Scientist: The target is Immunity protein 53 of a polymorphic toxin system, from Actinoplanes: MDFPLRELAPALTARARTWQVLGFAWTIGPVRANGDKPVVKAEFESAGLVGDLMIWVSGEAELSTIRLTDDRVVNKHYDLTTVDDLGVLLDELVLLLTDGTVPDAAMVSRYPSHPV

The starting nanobody, numbered sequentially along its chain, is: DVQLVESGGGLVQPGGSLRLSCAASGRNNRLILSGWFRQAPGKAREFVVAINFLGTPYDAVSLEGRFTISRDNAKNTVYLQINSLRPEDTAVYYCASSRTVSPRYVGQDDAYTYWGQGTLVTVSS

Structure prediction before any mutation:
Amino acid sequence: MDFPLRELAPALTARARTWQVLGFAWTIGPVRANGDKPVVKAEFESAGLVGDLMIWVSGEAELSTIRLTDDRVVNKHYDLTTVDDLGVLLDELVLLLTDGTVPDAAMVSRYPSHPV
Amino acid sequence: DVQLVESGGGLVQPGGSLRLSCAASGRNNRLILSGWFRQAPGKAREFVVAINFLGTPYDAVSLEGRFTISRDNAKNTVYLQINSLRPEDTAVYYCASSRTVSPRYVGQDDAYTYWGQGTLVTVSS
């Protein structure tokens, strides 16, 4: 069953006031064919935040954010089955961005400033 | 936005070595995933190697360890050391990067947002 990639834009638009209050707008790329596994990307950038969301037609999704004030990196993998699952992803993102609540099962790291 | 500039390409003899560099510049140039792809004449672009912001490398299996990637976060530069060069390594080498992590797809073009214009490596026969 293919995840409906075209539902990303409406889901983001439904929360437009939230993004405005947070001080950024999403840039949504085109659905790319990627052989038999189409993908869509959306990203945002503000003075203090960078974020990226990728969703494949399989329902696999990767959410990444960098908080630039302390270089905190938060990454989470999702397996989306329904459009409502995308809504849960976006609600977790809103909590992360508004009050710092890290989603369950997310990875947290810090961007290093030196060679590793 | 982020700009990537490759350098270090050139003409080299079989069995030789070459070091490629990829310097990132621009606003918010913290790169989470950086990698190298190559495209030989008449062929599809193929994954060579990548490194994430923590220094974890991801190699294409078929390259037998001849390609070593490293990263200098202070200089926002990624390096590709190519050893034991063969004529089939002749290609344009592209640096690619992303500000976010997508570890499941490091060998896929769509994991990368920013791309350099390429540097030509020619291995003479």

Colleague: Every structure and binding outcome here is computed, not measured.

Scientist: Does the binder bind better with N to D at position 28?

Colleague: No, the prediction is worse, so the starting design remains the running best. In CDR1, N28 hydrogen-bonds to target E45 and rests against target L68. With aspartate, the binder can't be placed confidently. A likely reason is that a negative charge replaces a neutral amide beside a glutamate.

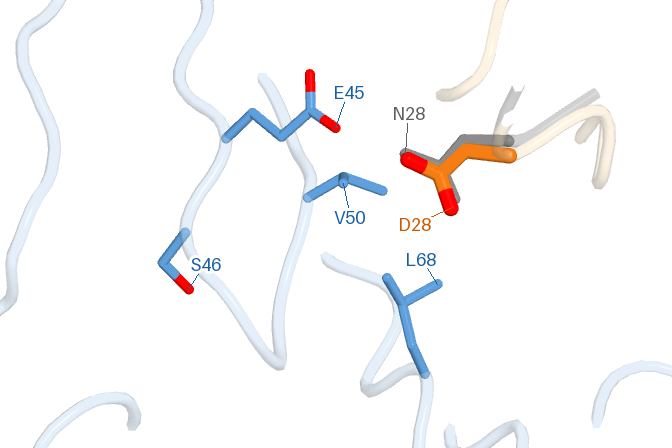
N to D at binder position 28 near target E45 and L68, with the old side chain gray, the new one orange and target residues blue. Each close-up shows one of several predicted models, with close polar atoms joined by dashes; the discussion ignores those that don't recur across predictions.

Scientist: Explain what R to K at position 99 and Y to M at position 105 do together.

Colleague: They impair predicted binding and are dropped. Both sit in CDR3. R99 forms a salt bridge with target E45, while Y105 hydrogen-bonds to target K37 and E60 and leans on W56. The changed binder has no reliable pose. Lysine is shorter than arginine and methionine lacks tyrosine's ring and hydroxyl, so either could be responsible.

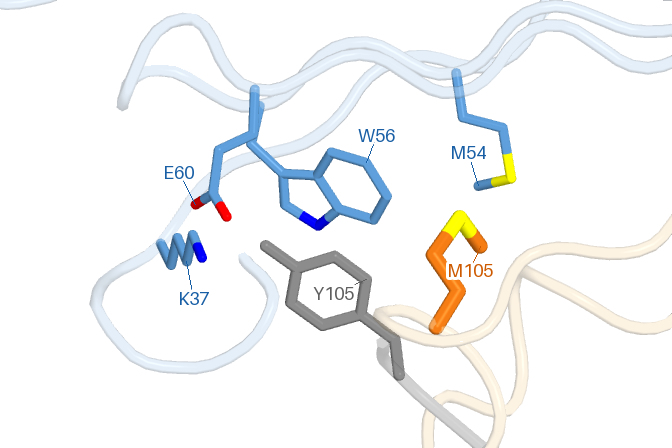
Y to M at binder position 105, with target K37, W56 and E60.

Scientist: If the running best acquires I to L at position 32, which way does binding move?

Colleague: Upward, most likely, and this candidate becomes the running best. In CDR1, I32 lies against I66 and V73 on the target's strands. Leucine keeps those contacts and also reaches target Y111. Branching farther from the backbone seems to suit this hydrophobic patch, even though binder N28 loses target E45 and binder F53 loses target P112.

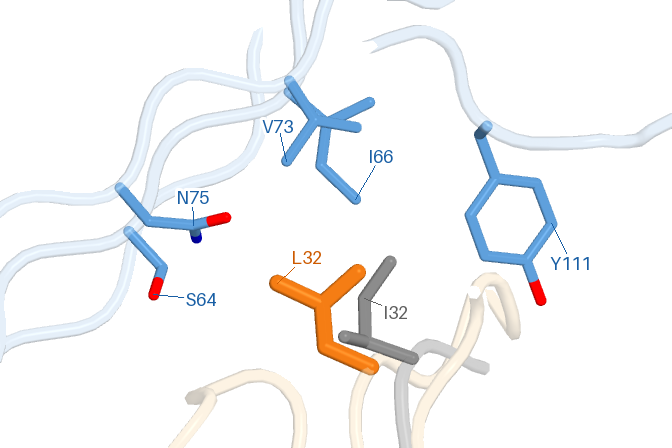
I to L at binder position 32, with target I66, V73 and Y111.

Scientist: Does T to R at position 100 do anything to binding at all?

Colleague: Yes, it greatly weakens predicted binding, so it isn't kept. T100, in CDR3, sits against target D52 and M54. Arginine might seem a good partner for that aspartate, but no dependable pose emerges. I infer that there is too little room for such a long side chain.

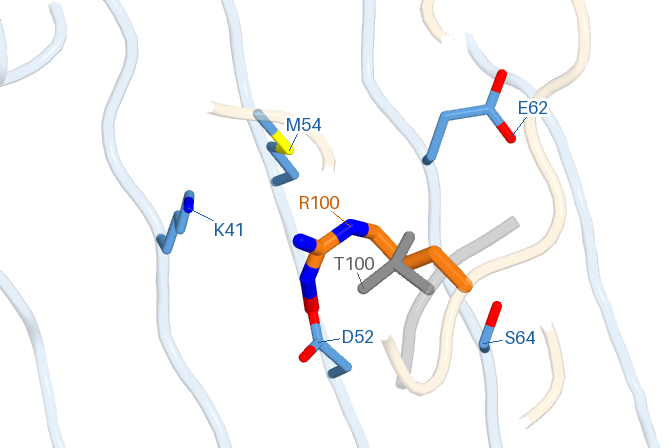
T to R at binder position 100, with target K41, D52 and M54.

Scientist: Is A to L at position 111 something I'd regret ordering?

Colleague: No, predicted binding improves greatly, making this the running best. The CDR3 alanine only grazes target K41 and M54, whereas leucine settles against target M54 and W56. Covering those nonpolar side chains probably explains the gain. Binder N28 also recovers its hydrogen bond to target E45, while binder D110 and Y112 lose backbone hydrogen bonds to target K41.

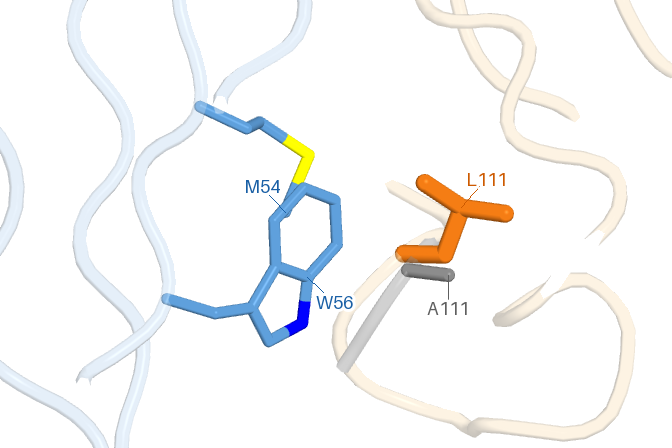
A to L at binder position 111, with target M54 and W56.

Scientist: Is binding better with V to L at position 101?

Colleague: No, it's predicted to be about the same, and valine stays. This CDR3 residue skims target E62 and S64. Leucine extends toward target N75 and M107 but touches them only lightly, apparently burying too little to matter.

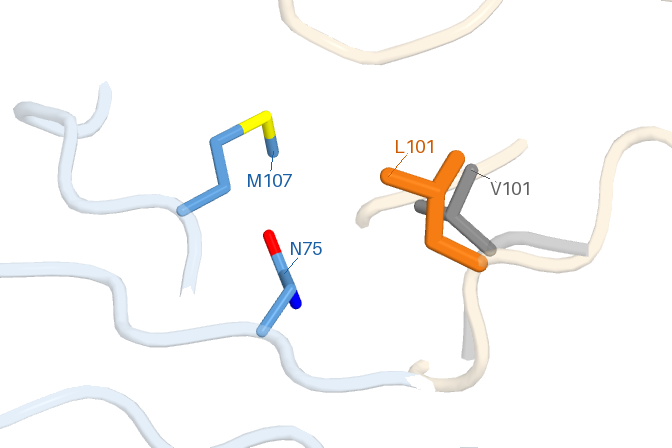
V to L at binder position 101, with target N75 and M107.

Scientist: What is the effect of L to I at position 32 with S to H at position 98?

Colleague: Modelled binding is badly impaired, and neither change is kept. Going back to isoleucine gives up target Y111. In CDR3, S98 just brushes target K41, while histidine presses against K41 and M54, and binder R99 and T100 lose contact with target D52 and M54, respectively. The ring may crowd its neighbours, but the reversal at 32 probably costs something too.

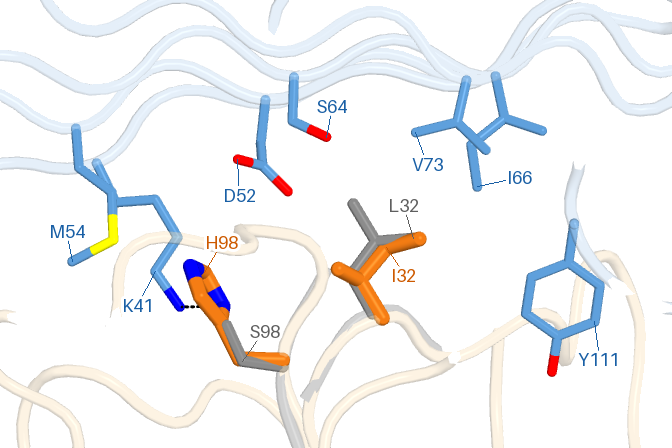
L to I at binder position 32 and S to H at 98, with target K41, M54, I66, V73 and Y111.

Scientist: Suppose the running best gains R to K at position 27 and Y to L at position 114. Where does binding go?

Colleague: Downward, most likely, so both are left out. R27, in CDR1, makes a salt bridge with target E45 in the running best, and lysine holds no lasting contact despite having the same charge. Y114, in CDR3, loses its faint touch on target E43. The salt bridge looks the bigger loss, though the pair doesn't isolate it.

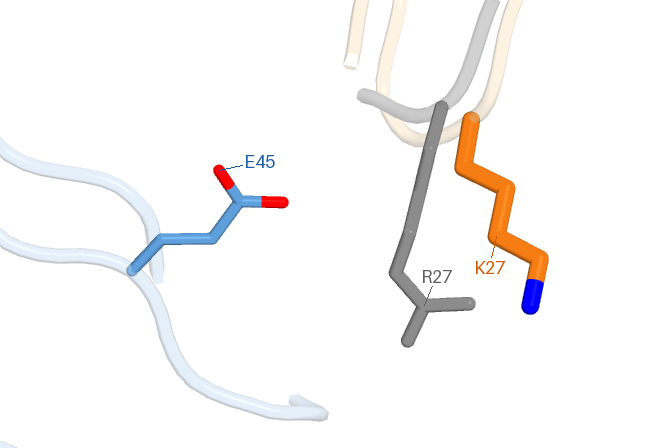
R to K at binder position 27, with target E45.

Scientist: Does T to G at position 113 affect binding at all?

Colleague: Not really, it's predicted to be neutral, and threonine stays. T113, in CDR3, hydrogen-bonds to target K41, which glycine hardly reaches. Meanwhile binder D110 gains a salt bridge with target R32. Either that compensates, or the hydrogen bond is worth little.

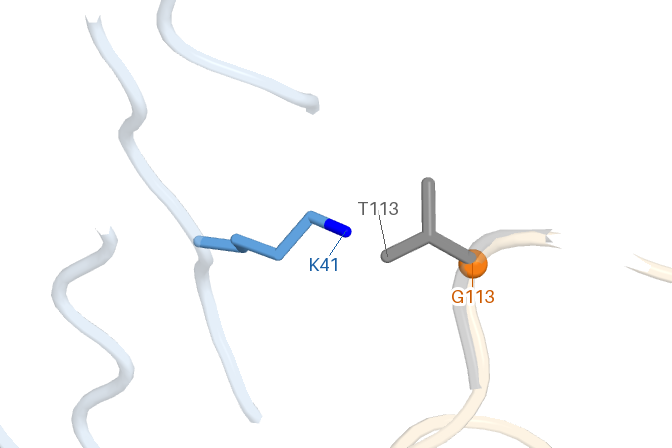
T to G at binder position 113, with target K41.

Scientist: Would I regret ordering L to Q at position 54?

Colleague: Not really; expected binding is essentially unchanged, and the running best stands. In CDR2, L54 rests on target S109, and glutamine keeps only a glancing contact. Since a polar replacement is tolerated, this leucine seems to contribute little.

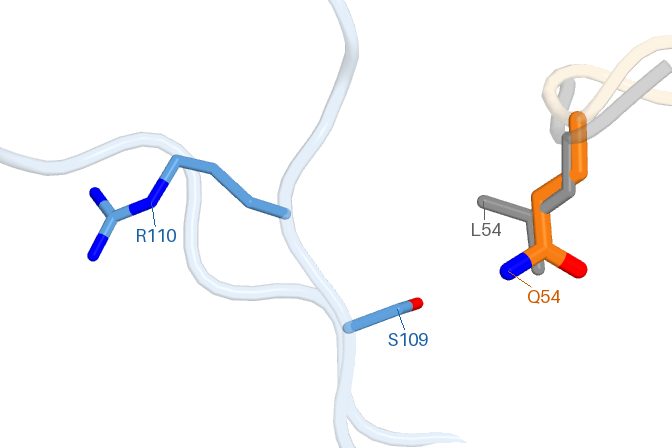
L to Q at binder position 54, with target S109 and R110.

Scientist: Does it bind better with P to T at position 57 and D to P at position 110?

Colleague: Yes, better in the prediction, and both enter the running best. Position 57, in CDR2, has no persistent target contact with either residue. In CDR3, D110 lies against target loop residues R32 and N34, and proline adds V39 on a strand. Its nonpolar ring may suit that valine and stiffen CDR3, but an indirect effect from 57 can't be excluded.

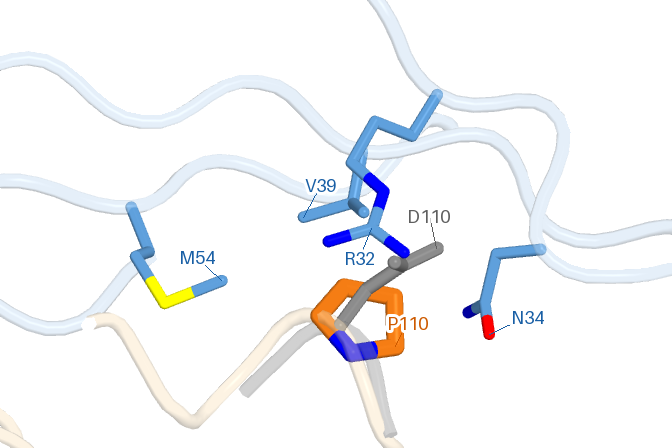
D to P at binder position 110, with target R32, N34 and V39.

Scientist: Explain what F to M at position 53 and L to N at position 111 do.

Colleague: They sharply impair predicted binding and are discarded. In CDR2, F53 spans target V73, S109, Y111 and P112, and methionine misses S109. At binder position 111, asparagine keeps the backbone hydrogen bond to target K41 but loses M54 and W56. That fits the earlier benefit of leucine there, though the two changes' shares are unknown.

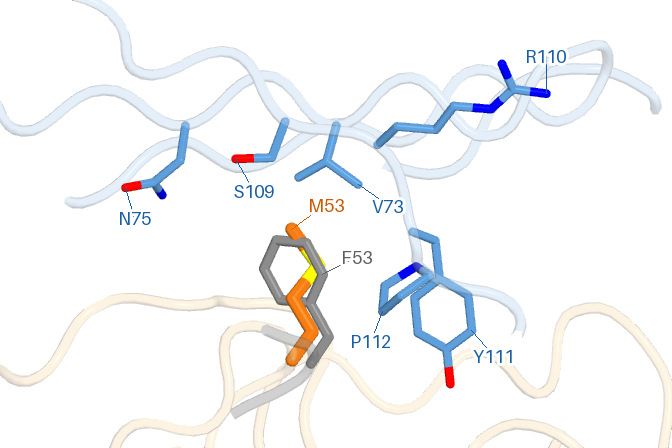
F to M at binder position 53, with target V73, S109, Y111 and P112.

Scientist: With L to F at position 31 and V to L at position 101, which direction would binding move?

Colleague: Probably nowhere; the prediction stays flat, and so neither is adopted. Position 31, in CDR1, hydrogen-bonds to target Y111 through the backbone, which phenylalanine does equally well. Leucine at 101 now sits more firmly on target N75, while binder S102 loses target E62, with no net benefit.

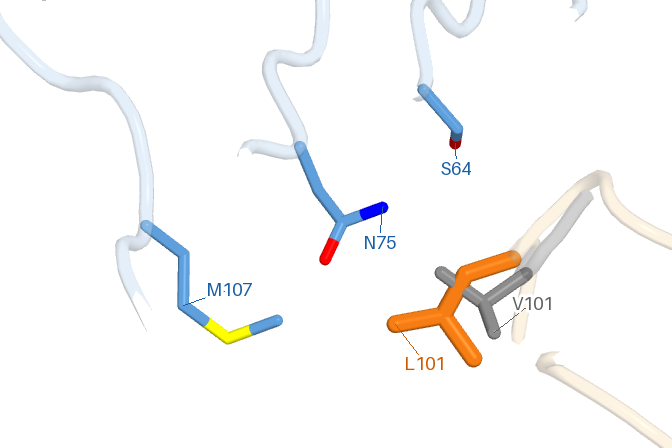
V to L at binder position 101, with target S64, N75 and M107.

Scientist: Does L to F at position 31 do anything when paired with S to R at position 102?

Colleague: Not really, the pair is neutral as modelled and isn't carried forward. The backbone bond at 31 survives again. In CDR3, S102 rests on target E62, while arginine forms salt bridges with target E60 and E62, hydrogen-bonds to H77 and lies against W56. The contacts don't explain why that brings no gain; perhaps ordering and desolvating arginine costs as much as it returns.

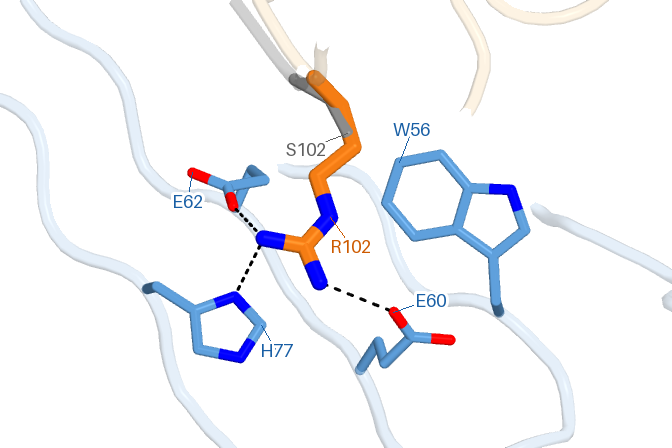
S to R at binder position 102, with target W56, E60, E62 and H77.

Scientist: Would I regret N to S at position 28 with Y to S at position 105?

Colleague: Probably; predicted binding gets worse, and the running best holds. Serine at 28 loses asparagine's hydrogen bond to target E45 and its contact with V50. Serine at 105 still touches target W56 but loses tyrosine's hydrogen bonds to K37 and E60. Binder L111 also comes off target W56. Both serines seem too short, though I can't divide the damage between them.

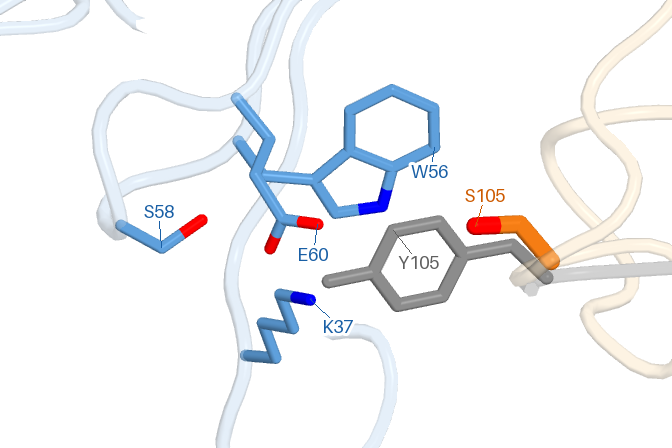
Y to S at binder position 105, with target K37, W56 and E60.

Scientist: Does the present running best bind better with V to L at position 101 alone?

Colleague: No, the computed outcome is about the same, so valine remains. Valine brushes target E62, S64 and N75, and leucine adds only a light touch on M107. Here too, the extra carbon seems to find no pocket to fill.

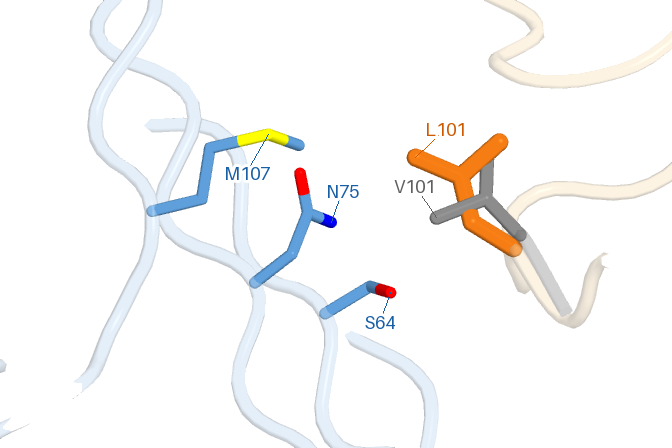
V to L at binder position 101, with target S64, N75 and M107.

Scientist: What do L to K at position 54 and P to Y at position 110 do to binding?

Colleague: They impair it in the prediction and are set aside. Lysine at 54, like leucine, only skirts the target around S109. Tyrosine at 110 keeps target R32 and V39 and trades N34 for K41 and M54, while binder L111 loses its backbone hydrogen bond to target K41. The large ring may displace CDR3, although the new charge at 54 could also contribute.

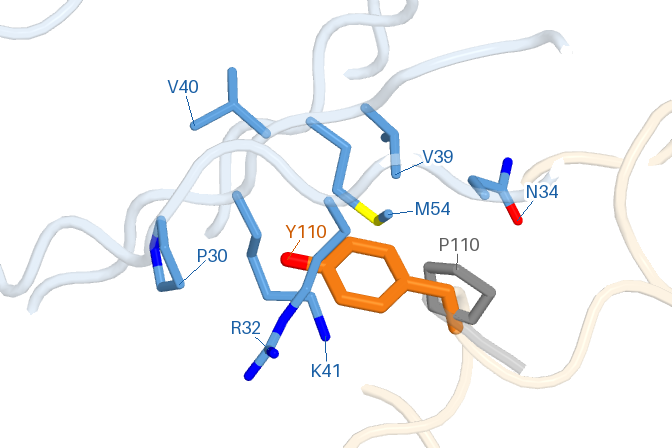
P to Y at binder position 110, with target R32, N34, V39, K41 and M54.

Scientist: If the running best acquires F to L at position 53, which way does binding move?

Colleague: Downward, most likely, so phenylalanine stays. Leucine still meets target V73, Y111 and P112 but loses S109, as methionine does. With this change isolated, I infer that the broad aromatic ring covers the patch better than a smaller aliphatic side chain.

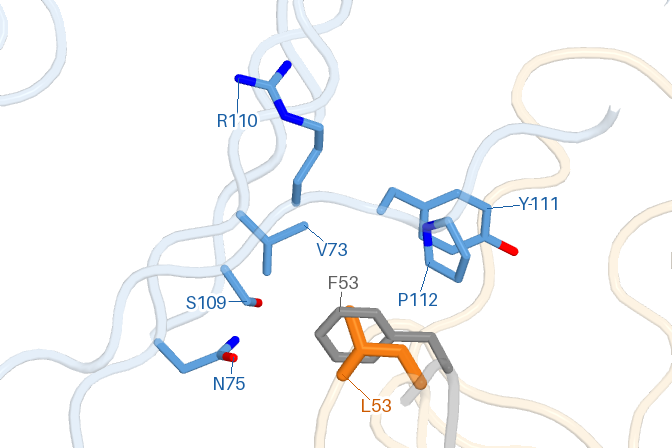
F to L at binder position 53, with target V73, S109, Y111 and P112.

Scientist: Which design is best overall?

Colleague: The one carrying I to L at position 32, P to T at position 57, D to P at position 110 and A to L at position 111. It has a confidently modelled interface and is predicted to bind far better than the start. Its sequence is: DVQLVESGGGLVQPGGSLRLSCAASGRNNRLLLSGWFRQAPGKAREFVVAINFLGTTYDAVSLEGRFTISRDNAKNTVYLQINSLRPEDTAVYYCASSRTVSPRYVGQDPLYTYWGQGTLVTVSS

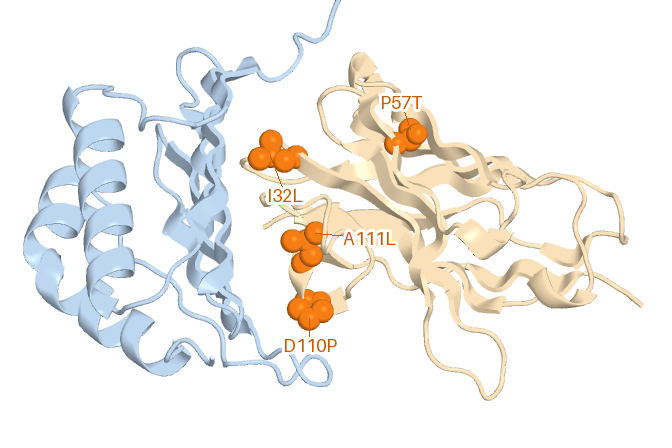
The final complex, with the target pale blue, the binder pale orange and side chains that differ from the start as orange spheres.

Scientist: So what does this target want from a binder?

Colleague: The predictions favor well-fitted hydrophobic side chains on two patches. Binder L111 covers target M54 and W56, while binder L32 and F53 cover the region around target V73 and Y111. Proline at 110 against target V39 is favored too, with the caveat that it comes paired with threonine at 57.

Around those patches, they favor keeping binder N28 and R99 at target E45, a compact T100 by target D52, and Y105 linking target K37 and E60, although the evidence for 99 and 105 comes from paired changes. Binder positions 31, 54, 101, 102 and 113 tolerate the conservative or neutral-looking outcomes seen here: F, Q, L, R and G, respectively, bring no clear predicted gain or loss.

They argue against a negative charge at 28, arginine at 100 and leucine at 53 and, less directly, against rings at 98, tyrosine at 110 or a polar residue at 111. Extra contacts alone, even salt bridges, don't guarantee better predicted binding.